Student: The target is a PilZ domain-containing protein, possibly just one domain of it, with this sequence: MLEQEFFTVYHKLIANIELMSCKFLLPSITQFESEIPTPFSVINQFSQLDKFNHQARLELQNKNLNHTLELLENQNSKLNLLLTFILSQQDQEQYRHSTLSFGASQFSYVSEDKLKVNTIVRVKLFLEHPPSAIYSYGEIINCKKMEQNWIVTVKYRLLQDCDQDLLIKAALYQQKKLLRQRSSNQEQ

The starting design is a 93-residue minibinder: DDDDDEIEIIKIQLMKMIRVLYLLIKELKKHGPSDETESMIKALAELYRELKDGDLDKEDLKDFVGQLYKILMALVEGFIKLFAEDEDEDEDE

Folding the sequences together gives this model.
């Protein structure tokens, strides 16, 4: 069996990083899945629904049910606003950090304090492309001093497969965007 | 024919929306069960059963969209009230 490390990209995402006590034990997979807050569980399903609704709208335009589909799309928009509102309540200021880099296997961030390697962290990542949110448990695997701060690397320990796919897509999007920006900025 | 295709497309979308609404109602219920949340759950379960098993025409689908709108707006009010109550309290800590 091969366990592949995925690449990381330097990009700032909003993250909530909650340090768990040294006595904390990772939940079982069943417990982990049951504790995922509802907005994290459904946001991706709803985003994919919007894509298919657009295609259905184009196919049903000028037919008897096009008005009904339009009303349903309006309701989907209101549901999306509700989901976004609920998701914003999951971002807790006391745990808020910004990533330095992220990928599908791990992420890094800057901490003002030295943190103990092997500490378990509860992680919420708020992705931009595609718009989504990730709930995970990770482990601090590295903490290196950099000037006055510490660069902390967190490896995901409990992460849903669908969320790993989202992280791959998000990292590829940012890598492609970064390479385009370098090409544009080379002409200083 | 073409009408049956239209009904099936919208039926699938309604069933997906019902599933999302059901999960959100269960989340709201965790913060305090009420007769309203139990009523919304029962209404969604009946709508889902009829969408899955029923022989629906276009007027049925329009009625279902209307019923889902009422549930959605009640759910919006429930969550806004829940989080507004947290904001109105003096969070000294």
């Amino acid at each position: 069996m091969l366990e592949q490390e995925f690449f990381t990209v330097y990009h700032k995402l909003i993250a909530n990083i909650e340090l768990m006590s040294c006595k904390f034990l990772l939940p079982s997979i069943t417990q982990f899945e049951s504790e995922i807050p509802t907005p994290f569980s459904v946001i991706n399903q709803f985003s994919q629904l919007d894509k298919f609704n657009h295609q259905a709208r184009l196919e049903l335009q000028n037919k008897n049910l096009n008005h009904t589909l339009e009303l349903l799309e309006n309701q989907n928009s209101k549901l999306n606003l509700l989901l976004t509102f609920i998701l914003s309540q999951q971002d807790q200021e006391q745990y808020r950090h910004s990533t330095l880099s992220f990928g599908a296997s791990q992420f890094s961030y800057v901490s003002e304090d030295k943190l103990k390697v092997n500490t378990i962290v509860r992680v919420k990542l708020f992705l931009e492309h595609p718009p989504s949110a990730i709930y995970s448990y990770g482990e601090i695997i590295n903490c290196k001093k950099m000037e006055q701060n510490w660069i902390v690397t967190v490896k995901y320990r409990l992460l849903q497969d669908c969320d790993q796919d989202l992280l791959i897509k998000a990292a590829l999007y940012q890598q492609k965007k970064l390479l385009r920006q370098r090409s544009s900025n080379q002409e200083q | 024919d073409d009408d049956d295709d239209e009904i099936e497309i919208i039926k699938i979308q309604l069933m997906k929306m019902i599933r999302v609404l059901y999960l959100l109602i269960k989340e709201l219920k965790k913060h305090g069960p009420s007769d309203e949340t139990e009523s919304m759950i029962k209404a969604l379960a009946e709508l889902y059963r009829e969408l899955k098993d029923g022989d629906l025409d276009k007027e049925d689908l329009k009625d279902f969209v209307g019923q889902l709108y009422k549930i959605l707006m009640a759910l919006v009010e429930g969550f806004i009230k829940l989080f507004a109550e947290d904001e109105d309290e003096d969070e000294d800590e």

Where does it sit?

Tutor: Structures and outcomes here all come from computation, not measurement. The site is a largely hydrophobic, helical surface on the target. The binder's helix 1 runs from target Leu60 and Leu65, past Leu72 and Leu49, to Val42 and Thr38. Its helix 3 follows the target from Leu65, past Gln75 and Leu82, to Phe85 and Gln89.

Student: Binder Phe83 rests against target Phe85, Ile86 and Gln89. Does Phe83Met bring stronger predicted binding than the starting design has?

Tutor: No, predicted binding weakens, and the mutant has no reliable placement on the target. Methionine is hydrophobic but flexible, so this patch may prefer a flat, rigid ring. The starting design stays.

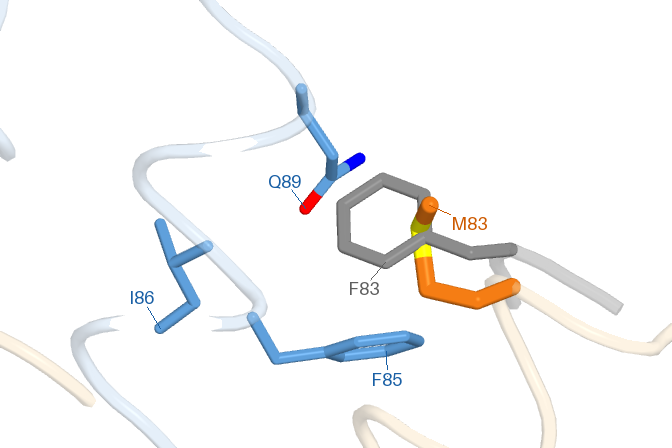
Phe83Met beside target Phe85, Ile86 and Gln89, with the old side chain gray, the new one orange and target residues blue. Throughout, dashed lines are the polar contacts of just the one model drawn; the text counts only contacts that most of the models share.

Student: Binder Asp2 grazes target Lys63, Gln13 lies against target Asn53 and Leu72, and Phe83 is as before. Where does Asp2Ser + Gln13Leu + Phe83Tyr stand in predicted binding?

Tutor: Far ahead, making it the best design so far, with all three substitutions carried forward. Ser2 still only grazes Lys63. Leu13 keeps the old partners and adds target Phe52, while Tyr83 holds Phe85 and Gln89 but leaves Ile86. Binder Met17 also reaches target Leu72. Replacing a polar amide with leucine between hydrophobic neighbors plausibly helps, though no substitution can take sole credit.

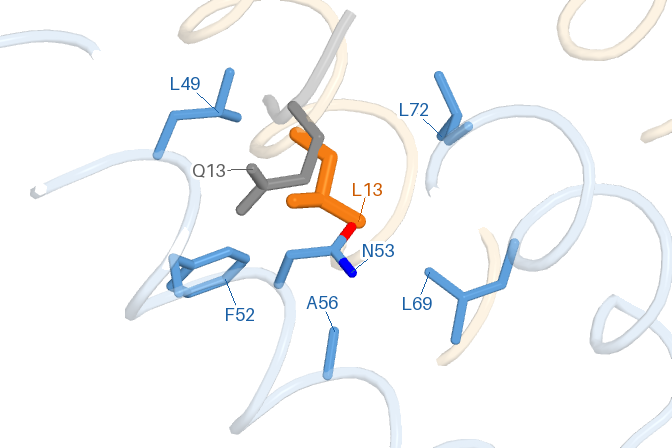
Gln13Leu among target Leu49, Phe52, Asn53, Ala56, Leu69 and Leu72.

Student: Binder Glu6 touches target Leu60 and Lys63 and hydrogen-bonds to the backbone of Asn64 and Leu65. Binder Met17 meets target Leu72 and Gln75. Does Glu6Asp + Met17Ser weaken or strengthen the modelled grip?

Tutor: Neither, it is essentially unchanged, so the pair is not kept. Asp6 bonds to the backbone of target Gln61 and Asn62 instead, and binder Asp3 gains a bond to Asn62. Ser17 makes only glancing contact. The target loop seems to offer an acid alternative partners, although a gain and a loss could also be cancelling.

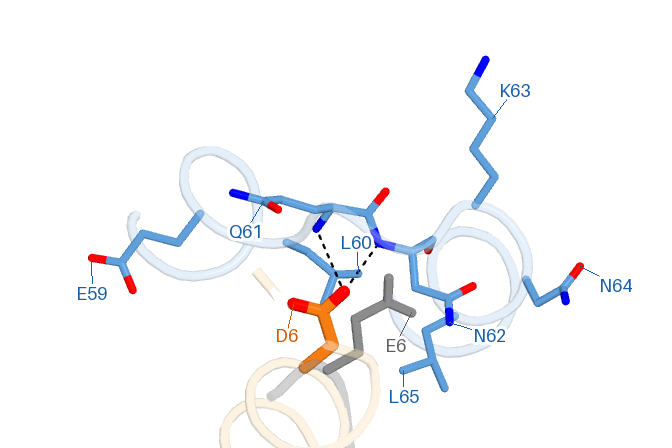
Glu6Asp beside the target stretch from Glu59 to Leu65.

Student: Binder Ile9 contacts target Ala56, Glu59 and Leu60, and binder Phe79 contacts target Leu82 and Ile86. Say whether Ile9Val + Phe79Trp hurts or helps predicted binding.

Tutor: It hurts badly, and both are dropped. Val9 trades Glu59 for target Phe52, and Trp79 keeps the same partners. Elsewhere, binder Met17 loses target Leu72, and binder Leu75 replaces Val76 against target Leu82. A shorter side chain or a bulkier ring may unsettle the packing, but these modest shifts don't explain so large a fall.

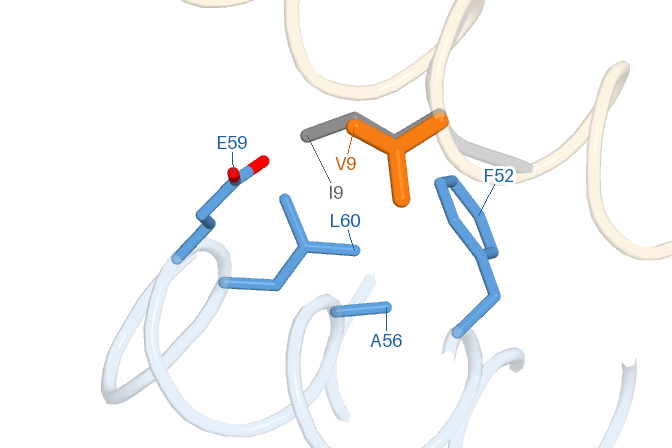
Ile9Val near target Phe52, Ala56, Glu59 and Leu60.

Student: Binder Glu6 has its bonds to the target backbone. Binder Val65 touches target Leu71 and Leu72, and its own backbone bonds to target Gln75. Is predicted binding better after Glu6Phe + Val65Ile, or not?

Tutor: Not better, but far worse, with no dependable model of the complex. Phenylalanine cannot make the acid's hydrogen bonds, and isoleucine may crowd a close contact between helices. Either could be responsible, and neither is kept.

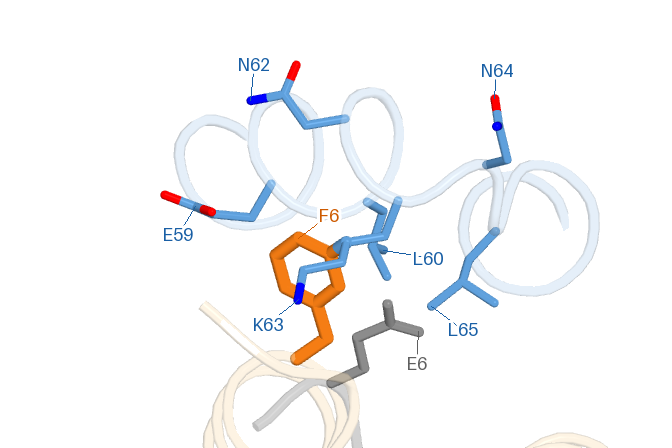
Glu6Phe by target Glu59, Leu60 and Asn62 through Leu65.

Student: Binder Asp3 hydrogen-bonds to target Asn64, while binder Ile80 has no lasting target contact. Give me a call on Asp3Gly + Ile80Ala: keep, cut, or indifferent?

Tutor: Cut, as predicted binding worsens sharply. Neither new residue holds the target, and binder Met17 loses target Leu72. Beyond the missing hydrogen bond, glycine may loosen the start of helix 1, or alanine may remove support within the binder. The contacts alone don't settle it.

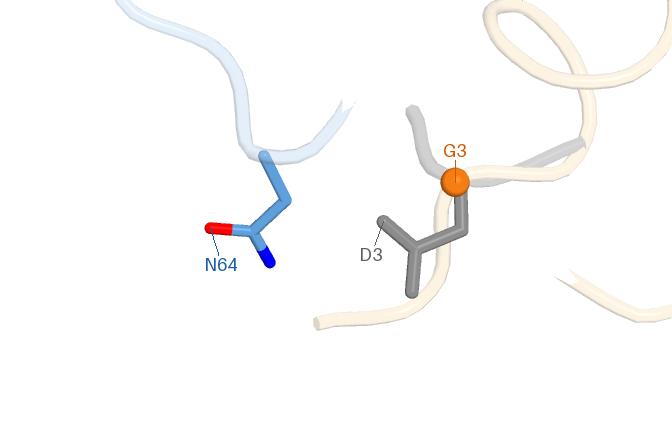
Asp3Gly next to target Asn64.

Student: Binder Leu23 lies on target Val42 and Gln45. Binder Leu75 just brushes target Leu82, and Phe79 covers Leu82 and Ile86. Does Leu23Ile + Leu75Ile + Phe79Met give stronger computed binding?

Tutor: No, it becomes much weaker, no convincing arrangement emerges, and all three are discarded. Each is still hydrophobic, so shape probably matters. Isoleucine branches close to the backbone and fits helices differently from leucine, while methionine lacks the ring's flat face.

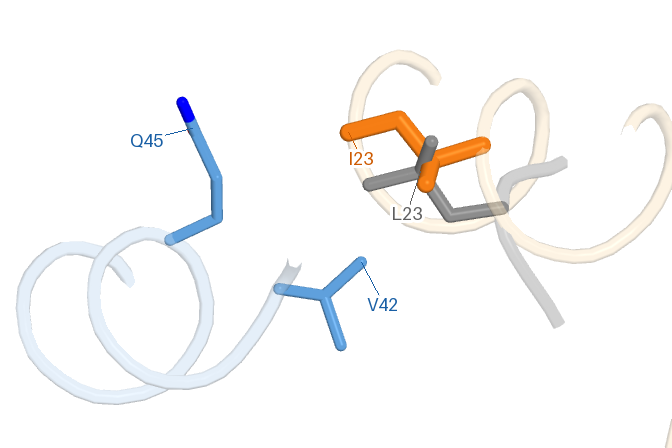
Leu23Ile beside target Val42 and Gln45.

Student: Binder Ile10 nestles among target Leu60, Leu65, Leu69 and Leu72. Binder Tyr69 leans on target Gln75 and Lys78, and Glu6 still bonds to the target backbone. Where does Glu6Gln + Ile10Leu + Tyr69Ser stand in the predictions?

Tutor: Far behind the best design so far, which stays. Gln6 retains only Leu60, without the hydrogen bonds. Leu10 touches just target Thr68 and Leu69. Ser69 bonds to Gln75, but the ring's packing is gone, as is binder Val65's backbone bond to Gln75. Contact thins at every changed position, so the cost may be shared.

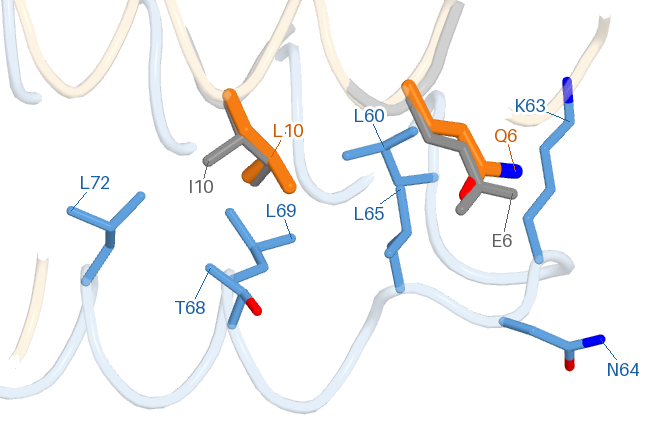
Glu6Gln + Ile10Leu near target Leu60, Asn64, Leu65, Thr68, Leu69 and Leu72.

Student: Binder Leu24 sits against target Val42 and Leu83, and binder Leu61 skims target Leu65. Does Leu24Trp + Leu61Tyr weaken or strengthen the expected grip?

Tutor: It weakens it greatly, leaving the binder's position uncertain, so neither is adopted. Tryptophan may be too big for the space between Val42 and Leu83, or tyrosine may disturb the binder's own packing.

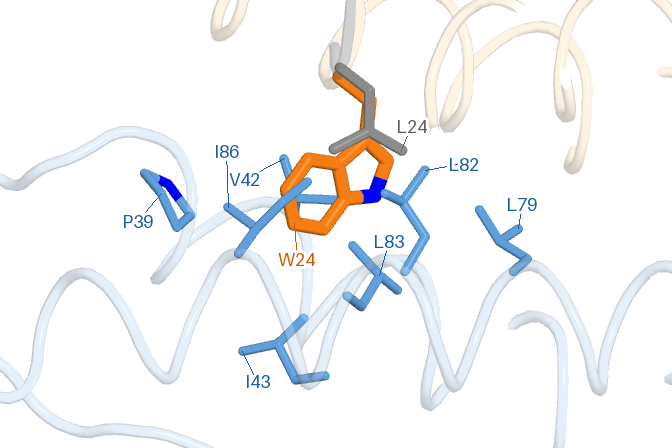
Leu24Trp, laid onto the earlier design's pose, among target Pro39, Val42, Leu79, Leu83 and Ile86.

Student: Binder Val20 touches target Gln45 and Leu79. Say whether Val20Ile hurts or helps modelled binding.

Tutor: It helps, and this mutant becomes the best design so far. Ile20 keeps both partners and reaches target Phe46 and Leu49, although binder Met17 leaves target Leu72. As a lone substitution it earns the credit, probably because its extra carbon fills hydrophobic space that valine leaves open.

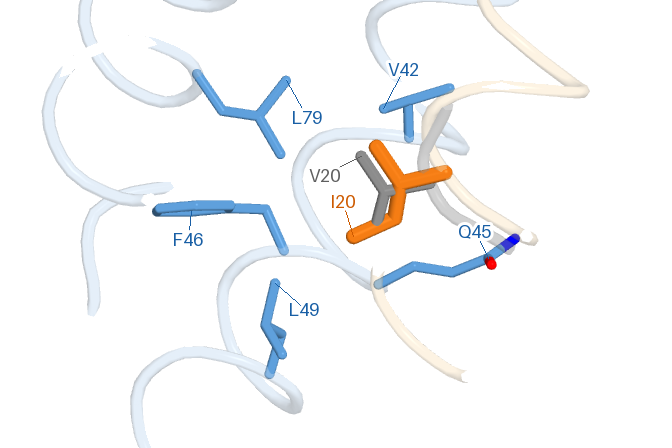
Val20Ile among target Val42, Gln45, Phe46, Leu49 and Leu79.

Student: Binder Ile9 meets target Ala56, Glu59 and Leu60, while binder Leu13 meets target Phe52, Asn53 and Leu72. Is computed binding better after Ile9Ala + Leu13Phe, or not?

Tutor: It's much worse, with no trustworthy placement, and the pair is dropped. Alanine removes most of a packing side chain, and phenylalanine adds bulk a turn away. Both mutants that shorten position 9 fare badly, which hints that its size matters, but each has another substitution too.

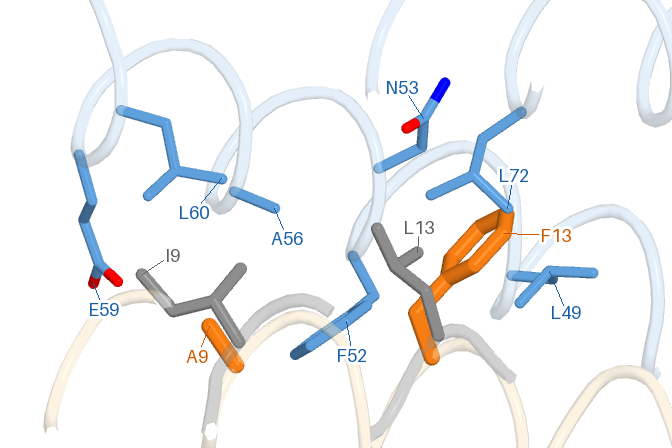
Ile9Ala + Leu13Phe near target Leu49, Phe52, Asn53, Ala56, Leu60 and Leu72.

Student: Binder Ile12 touches target Phe52, Lys58 touches target Asn64 and Leu65, and Leu75 brushes target Leu82. Keep, cut, or indifferent on Ile12Val + Lys58Arg + Leu75Lys?

Tutor: Cut, since predicted binding falls steeply and the complex cannot be modelled with confidence. Lysine at 75 puts a charge where leucine may support the binder's core. That is only a suspicion, since shorter Val12 or bulkier Arg58 could also contribute.

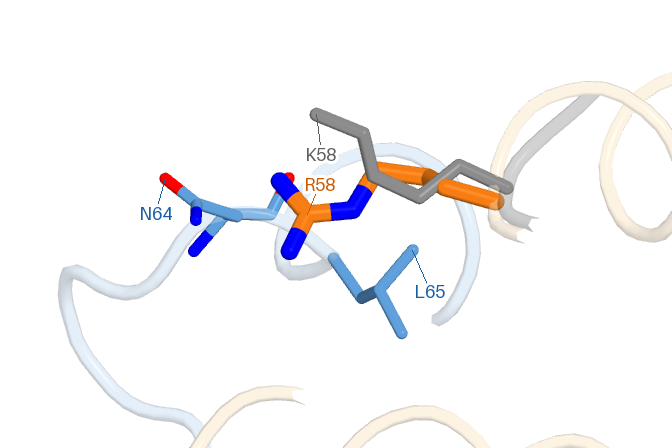
Lys58Arg, laid onto the earlier design's pose, beside target Asn64 and Leu65.

Student: Binder Glu27 touches and hydrogen-bonds to target Thr38, and binder Lys58 rests on target Asn64 and Leu65. Does Glu27Tyr + Lys58Pro bring stronger predicted binding?

Tutor: Yes, and both join the best design so far. Tyr27 lies against target Thr38 and Pro39 and bonds to target Gln90, while Pro58 retains Leu65. Binder Glu6 shifts its bonding toward the backbone of target Gln61 and Asn62, binder Met17 gains target Leu49, and binder Asp3 loses its bond to Asn64. Tyrosine offers both a packing ring and a hydroxyl, and proline may steady the start of helix 3. Their contributions can't be separated.

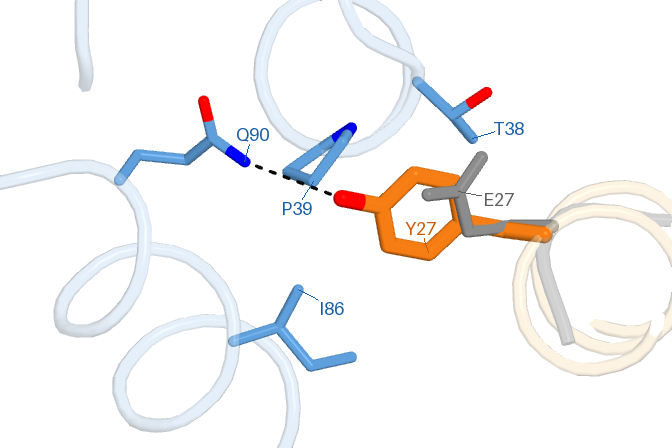
Glu27Tyr among target Thr38, Pro39, Ile86 and Gln90.

Student: Binder Leu24 still contacts target Val42 and Leu83. Where does Leu24Glu stand in predicted binding?

Tutor: Far behind, without a credible bound arrangement, so leucine stays. This substitution is alone, and the likely cost is burying a charge among hydrophobic side chains. Together with the tryptophan mutant, it suggests a need for something nonpolar and moderate in size.

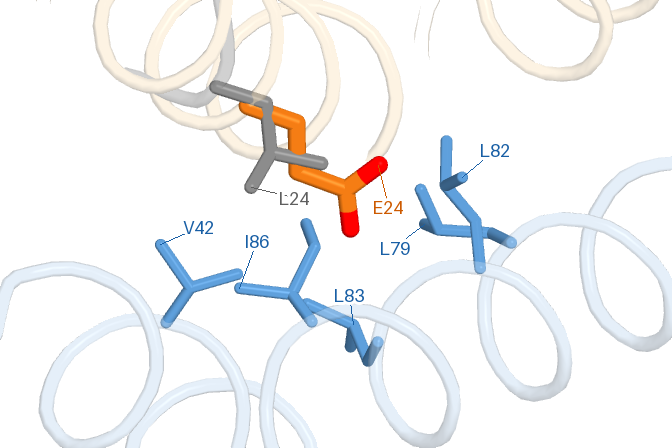
Leu24Glu among target Val42, Leu79, Leu82, Leu83 and Ile86.

Student: Binder Leu13 touches target Phe52, Asn53 and Leu72. Binder Phe79 touches target Leu82 and Ile86, and Tyr83 touches target Phe85 and Gln89. Does Leu13Phe + Phe79Trp + Tyr83Phe weaken or strengthen the modelled grip?

Tutor: It weakens it, and none is kept. Phe13 adds target Leu49 and Leu69, and Trp79 keeps its partners, but Phe83 loses Gln89. Binder Met17, Lys62 and Val76 lose target Leu79, His67 and Leu82, respectively. Bigger rings may gain local contact while displacing neighbors. Val76 leaves Leu82 in both Trp79 mutants, which fits that reading.

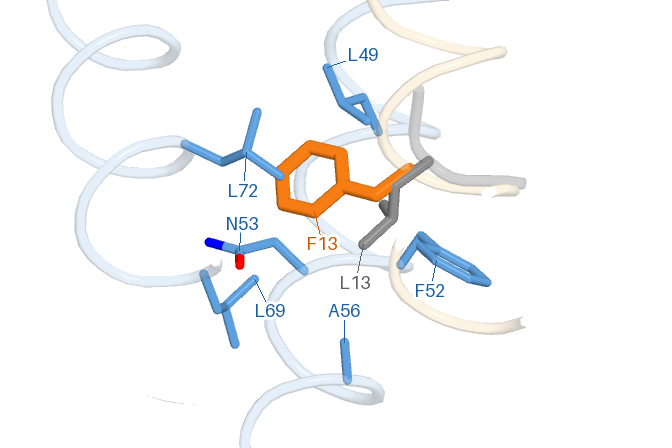
Leu13Phe among target Leu49, Phe52, Asn53, Ala56, Leu69 and Leu72.

Student: Which design is best overall?

Tutor: The one carrying Asp2Ser + Gln13Leu + Val20Ile + Glu27Tyr + Lys58Pro + Phe83Tyr. Its predicted binding is far better than the starting design's, and its interface is modelled with confidence: DSDDDEIEIIKILLMKMIRILYLLIKYLKKHGPSDETESMIKALAELYRELKDGDLDPEDLKDFVGQLYKILMALVEGFIKLYAEDEDEDEDE

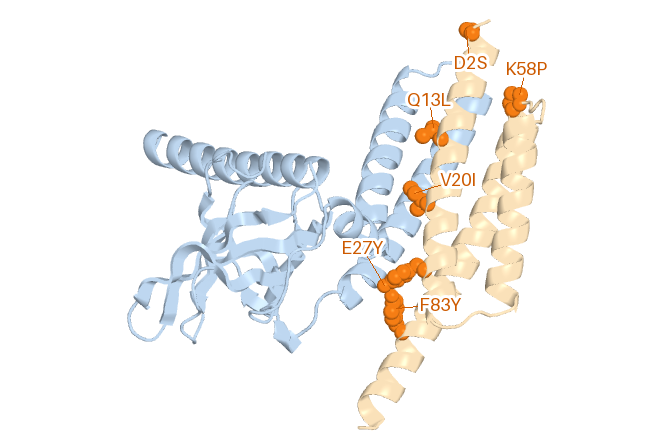
The whole final complex, with the target pale blue, the binder pale orange and side chains that differ from the start as orange spheres.

Student: So what does this target want from a binder?

Tutor: The predictions favor medium-sized aliphatic side chains along helix 1. The clearest cases are binder Ile20, reaching target Phe46 and Leu49, and Leu24, against target Val42 and Leu83. Combined substitutions also support Ile9 and Leu13 by target Phe52, and Ile10 by target Leu65 and Leu69. At the ends of that helix, they favor an acid at 6 for the target loop's backbone, and tyrosine at 27 for target Pro39 and Gln90.

On helix 3, the favored design has Pro58 on target Leu65, Val65 and Tyr69 around target Gln75, Phe79 on target Leu82 and Ile86, and an aromatic ring at 83 beside target Phe85.

The predictions argue against a negative charge at 24 and methionine at 83. Less certainly, they discourage shortening 9, removing the acid at 6, and putting bigger rings at 13, 24 or 79. Even residues with little target contact, such as binder Leu75 and Ile80, deserve caution, since they may hold the binder in shape.